Interviewer: Which surface of the phage XkdN-like protein does this nanobody cover?

The target sequence is METPTITLKGKTYTAPPPKVKLWREVTKFKDKFGDKEQGDEEALSEMERLIAAAFNHPEITAEAIEEELDLDEFVPLFYQIASWVAEAVSRKMTELPK

The starting nanobody is QVQLQESGGGLVQPGGSLRLSCAASGFTISKNFMYWVRQAPEKGLEWVSTIVGREGYTYYKDSVKGRFTVSRDNAKNTLYLQMNSLKPEDAAQYYCATVRTDDDEAYLYRGQGTQVTVSS

Here is the predicted structure of the unmutated complex.
Amino acid sequence: METPTITLKGKTYTAPPPKVKLWREVTKFKDKFGDKEQGDEEALSEMERLIAAAFNHPEITAEAIEEELDLDEFVPLFYQIASWVAEAVSRKMTELPK
Amino acid sequence: QVQLQESGGGLVQPGGSLRLSCAASGFTISKNFMYWVRQAPEKGLEWVSTIVGREGYTYYKDSVKGRFTVSRDNAKNTLYLQMNSLKPEDAAQYYCATVRTDDDEAYLYRGQGTQVTVSS
């Protein structure tokens, strides 16, 4: 899967290799907001925060994402990040007892 | 209780097609990140595809793009993987999966899997 990129104010950034913390945060997002639409303000704010966390760069903040990207840009980016993190950590996934 | 049950695997020739199904119970698939993953002998678990969000955003491993299609029937709570143009490298045990958190740890829920064999 292609590494996520973001363009802000004409500059393009590439996400660094994801850490397990990002995987856990994405999973917690799903647990809290799984039944909400992309129009839910709290869910959208959390998506912006997690995108910023994924890029881990001082210029890539939730505020900058909100100002520079619209909904049809950052929501797909968030889901791309979630899927990309799953690919990156697939061999490290822990299975719950059945 | 959360359960996932895969079916539809089998033996096909290279270039053939299979459709995998995953029946889910104990949770709603449209409210969760749903994955297809696979494991070949002596290899680690490999991510294949994701379907997520109410609108059903889909993502694929590069080597299966254009050949595999993930979909879901939310009324039946069932996940599907249409696999076309199958190659020997696609042979594996296929699992549908979702992830949950418990005590701040992420855990993978998956079924028993269904075997896909591609003979040349």

Designer: A mostly helical face, formed by target W23 to D31 and V75 to S90, plus nearby loops. Numbering is sequential along each chain, with no antibody scheme. Every structure and outcome here is a computer prediction, not a measurement.

Interviewer: With the start as the current lead, does the S30R/Y59P mutant bind more tightly?

Designer: No, less tightly, by prediction. Binder S30 has no steady contact, but Y59 in CDR2 rests against target M1, Y79, Q80 and S83 and hydrogen-bonds to the backbone of P76 and Q80. Losing its ring and hydroxyl probably matters, though either substitution could contribute.

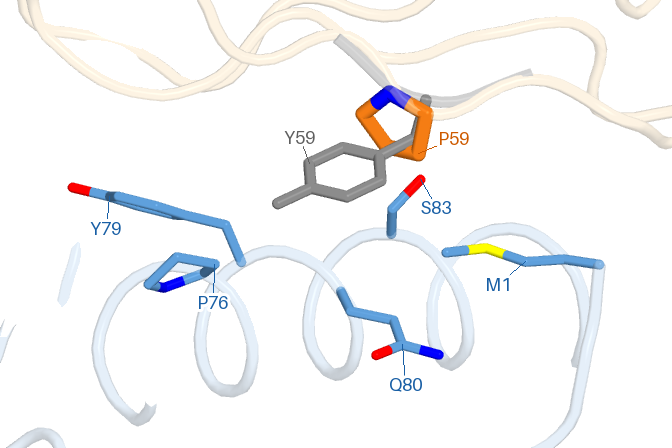
Y59P overlaid on the earlier pose, with the old side chain gray, the new one orange, and target M1, P76, Y79, Q80 and S83 blue. In every panel, a dashed line is a polar contact in that particular model; some don't hold up in repeat predictions, and the text doesn't count them.

Interviewer: Is Y35H/Y59F a help, a hindrance, or neither?

Designer: A large predicted hindrance. Phenylalanine keeps the ring at binder position 59 but cannot hydrogen-bond to the target backbone. Histidine puts a smaller, more polar ring where CDR1's Y35 meets target A86. The two effects cannot be separated.

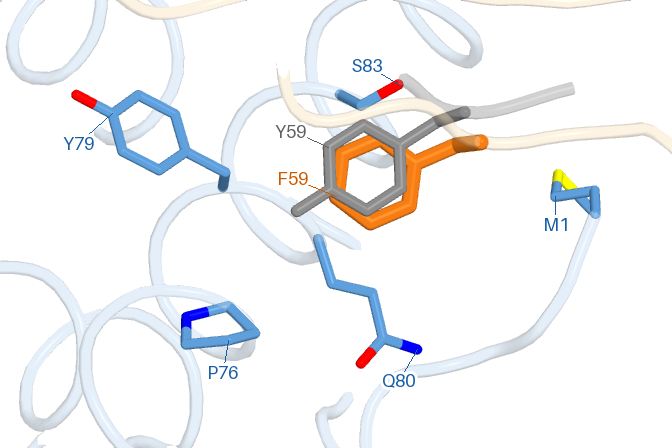
Y59F beside target M1, P76, Y79, Q80 and S83.

Interviewer: Does V99F/T101Q weaken or strengthen the grip?

Designer: It greatly weakens the modelled grip. In CDR3, V99 sits against target W23 and T27, while T101 hydrogen-bonds to target D31. Both replacements are larger, so crowding is plausible, but there is no reliable pose to confirm it.

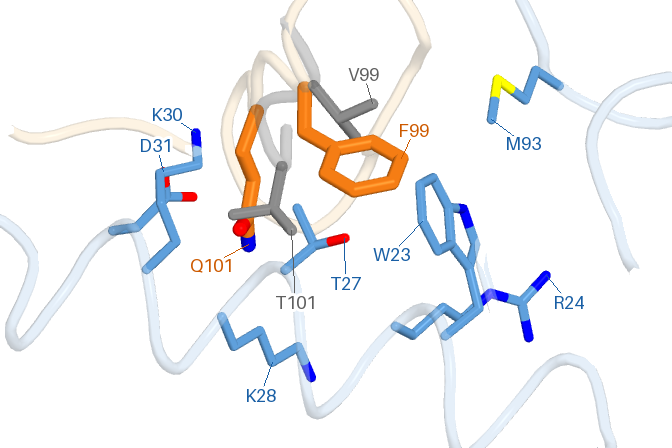
V99F/T101Q overlaid on the earlier pose, near target W23, T27, K30 and D31.

Interviewer: What consequence does Y57I have?

Designer: Predicted binding becomes weaker. Y57 in CDR2 lies across target V75, P76 and Y79. Isoleucine is hydrophobic too, but probably cannot cover that patch as a flat ring does.

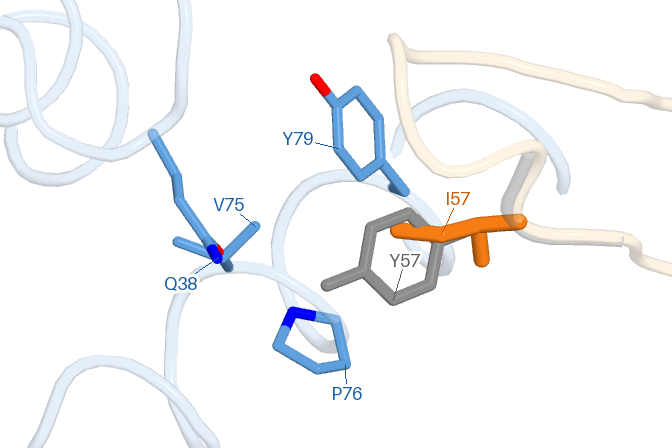
Y57I on the earlier pose, with target Q38, V75, P76 and Y79.

Interviewer: Before T50R goes on the order sheet, does it hurt binding?

Designer: Yes, computed binding suffers badly. T50 in CDR2 touches target S83 and hydrogen-bonds to it. A long, charged arginine probably does not fit where two small polar side chains meet.

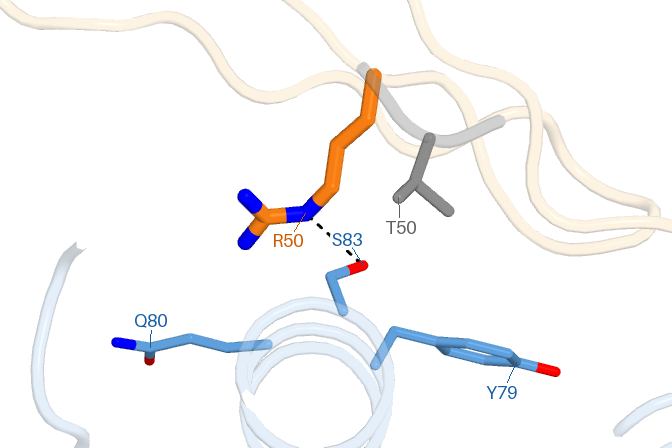
T50R beside target Y79, Q80 and S83.

Interviewer: Does D104E/Y109V make a better or a worse binder?

Designer: A far worse one, as predicted. In CDR3, D104 forms a salt bridge with target K28, and Y109 leans on target L96. Glutamate keeps the charge but lengthens its reach, while valine offers less packing surface. Either could be responsible.

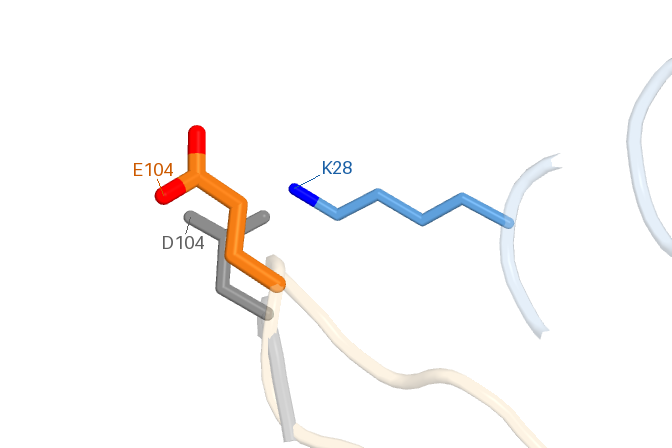
D104E beside target K28.

Interviewer: Does Y59G bind more tightly than the current lead?

Designer: No, it is expected to bind far less tightly. Glycine removes the side chain that spans target M1, Y79, Q80 and S83, along with its hydrogen bonds, and may loosen the binder's backbone. This lone substitution shows that the position matters in its own right.

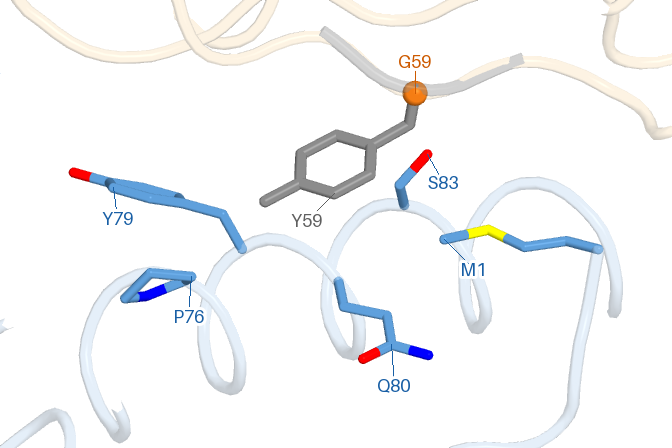
Y59G on the earlier pose, with target M1, P76, Y79, Q80 and S83.

Interviewer: What is your verdict on Y107T?

Designer: A hindrance to predicted binding. Y107 in CDR3 lies against T94 and L96 in a target loop, and threonine is probably too short to cover both.

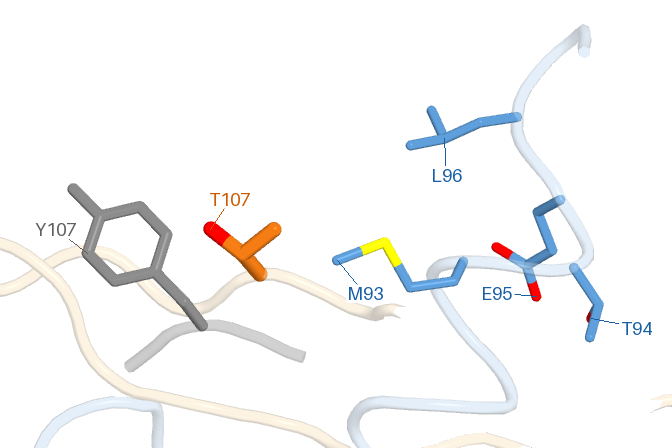
Y107T beside target M93, T94, E95 and L96.

Interviewer: Is the grip weaker or stronger with V52P/R100M?

Designer: Much weaker in the prediction. V52 in CDR2 contacts target Y79, and proline may distort the backbone there. Methionine removes the positive charge of CDR3's R100 near target K30, which sounds useful, but the pair shows no net benefit.

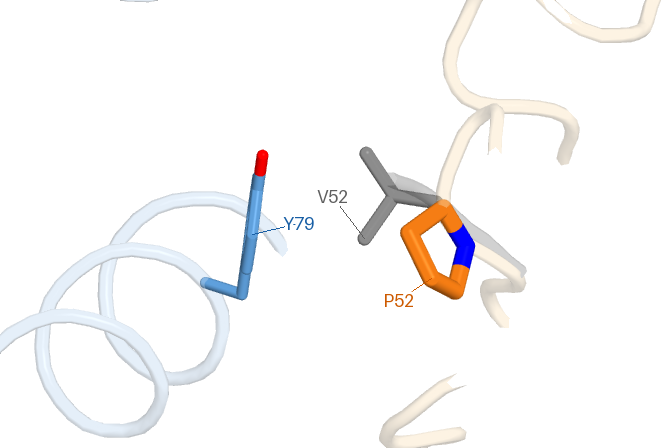
V52P on the earlier pose, next to target Y79.

Interviewer: What does R100L alone do to binding?

Designer: Computed binding becomes much weaker. Leucine should relieve any repulsion from target K30, so the contacts do not explain this. Binder R100 may help shape CDR3, but that is only an inference.

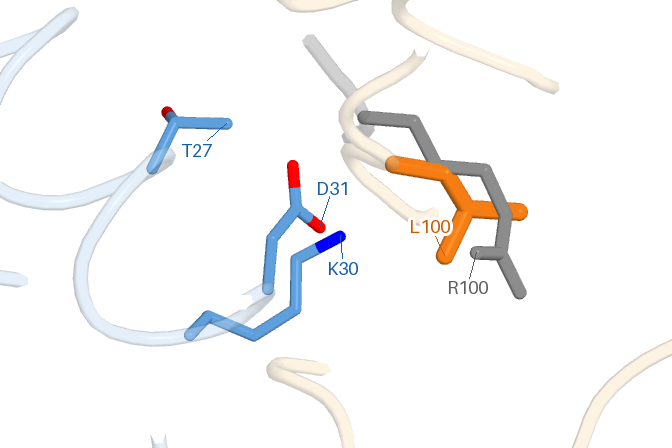
R100L on the earlier pose, near target T27, K30 and D31.

Interviewer: If I order F33W, does binding suffer?

Designer: No, it is predicted to be essentially neutral. F33 in CDR1 nestles among target V26, K30, Y79 and A82. Tryptophan keeps these and reaches target F29 and F78, while binder R54 loses its salt bridge to target E37. The changes may offset each other, and the start remains the current lead.

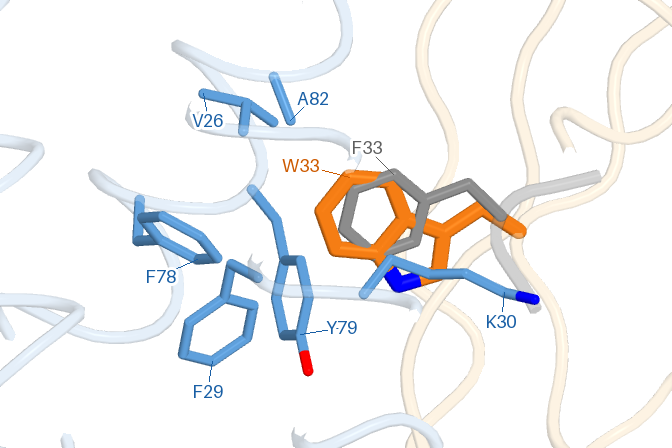
F33W among target V26, F29, K30, F78, Y79 and A82.

Interviewer: Is the Y109M mutant a better or a worse binder?

Designer: A worse binder, by prediction. Flexible methionine probably replaces the ring's contact with target L96 poorly. That fits the earlier pair containing Y109V, without clearing D104E.

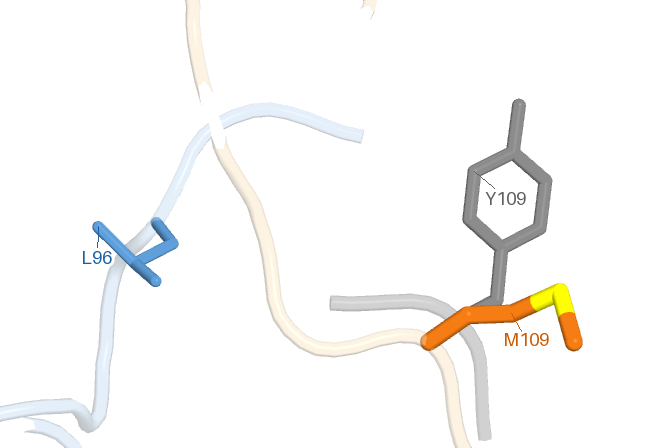
Y109M beside target L96.

Interviewer: Does R54P/V99N bind more tightly than the current lead?

Designer: Yes, far more tightly in the prediction, and it becomes the current lead. Binder N99 keeps valine's contacts with target W23 and T27 and its backbone hydrogen bond to K30, and adds a hydrogen bond to T27. In CDR2, P54 trades the salt bridge with target E37 for contact with target Q38. Binder A106 also gains a backbone hydrogen bond to target W23. A compact amide may suit the neighboring threonine, and proline may stiffen CDR2, but neither earns the credit alone.

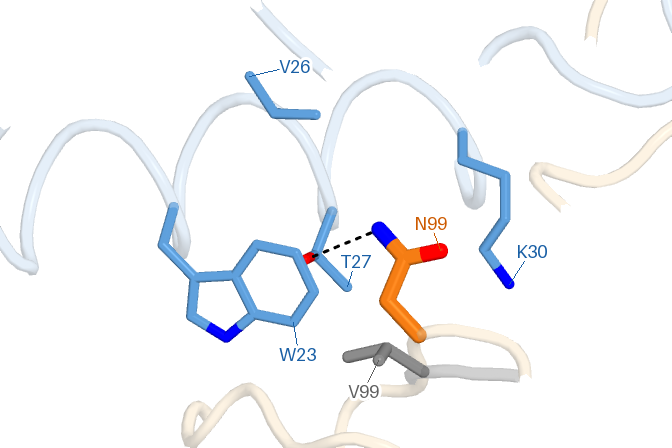
V99N among target W23, V26, T27 and K30.

Interviewer: On that background, does T50Y help, hinder, or neither?

Designer: It greatly hinders modelled binding. Tyrosine retains a hydroxyl, but at the end of a bulky ring, probably out of place for the hydrogen bond to target S83. As with arginine, space seems to be the limit.

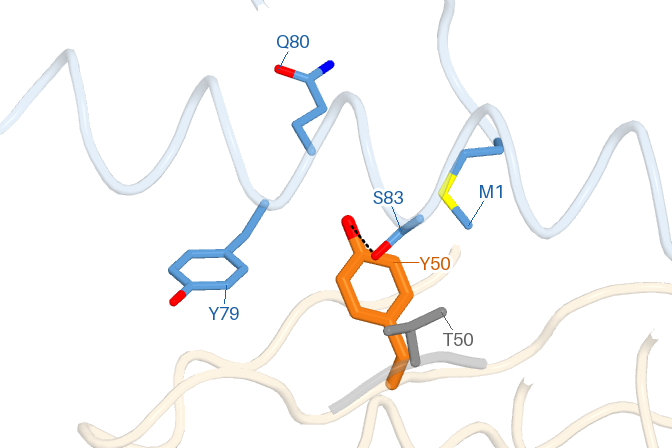
T50Y beside target M1, Y79, Q80 and S83.

Interviewer: Does A106G/L108F strengthen or weaken the grip?

Designer: It sharply weakens the predicted grip, and the binder shifts. In the current lead's CDR3, A106 touches target W23, R24 and T27, and L108 touches target W23 and M93. Afterwards, G106 makes its backbone hydrogen bond to target S90 instead of W23, and F108 lies against target E87, S90 and R91. Despite some new contacts, binder F33 leaves target Y79, binder N99 leaves target W23, and binder T50 loses its hydrogen bond. The original pair probably seats CDR3 on target W23.

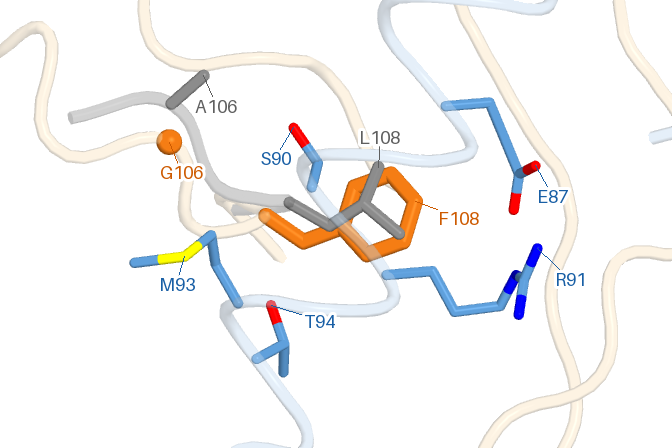
A106G/L108F with the old binder laid onto the new pose, near target E87, S90, R91, M93 and T94.

Interviewer: What consequence does V52L have?

Designer: Predicted binding becomes stronger, and the substitution is kept. Leucine contacts target Y79 as valine does, and binder P54 now reaches that residue too. The extra carbon probably lets CDR2 fit more snugly around the ring.

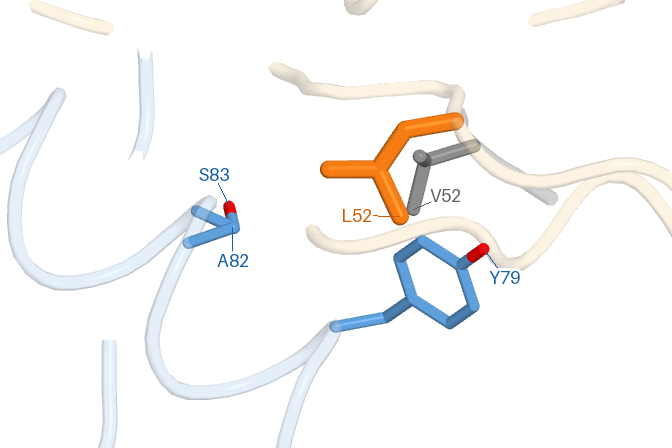
V52L beside target Y79, A82 and S83.

Interviewer: Which design is best overall?

Designer: The one carrying V52L/R54P/V99N, which has a confidently modelled interface and is predicted to bind far better than the start.

Its sequence is QVQLQESGGGLVQPGGSLRLSCAASGFTISKNFMYWVRQAPEKGLEWVSTILGPEGYTYYKDSVKGRFTVSRDNAKNTLYLQMNSLKPEDAAQYYCATNRTDDDEAYLYRGQGTQVTVSS

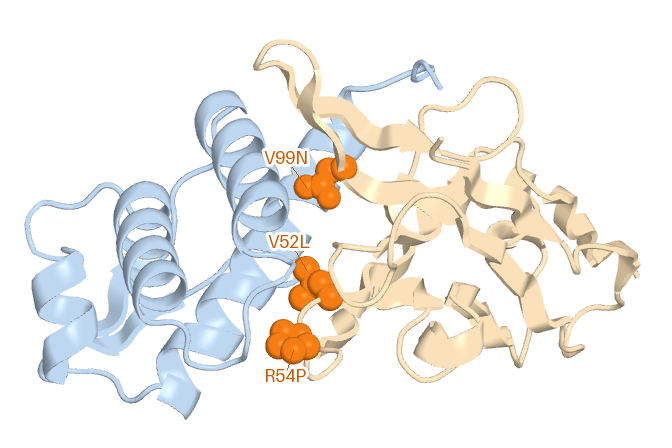
The whole final complex, with the target pale blue, the binder pale orange and the V52L/R54P/V99N side chains as orange spheres.

Interviewer: So what does this target want from a binder?

Designer: The predictions favor surrounding target Y79 with rings and nonpolar side chains: binder F33, L52, P54, Y57 and Y59. Position 33 also accepts tryptophan, while 59 does best with tyrosine, which supplies both packing and hydrogen bonds. Binder position 50 favors a small polar residue, threonine, facing target S83.

Around target W23 and T27, they favor compact N99, assessed only together with P54, and the nonpolar pair A106 and L108. Beside these, binder T101 pairs with target D31, and binder D104 with target K28. They also favor keeping binder R100, Y107 and Y109, although these show no steady target contacts in the final complex.

They argue against bulk at binder position 50, stripping the interface tyrosines of their rings, and assuming that removing a like charge or adding contacts must improve binding.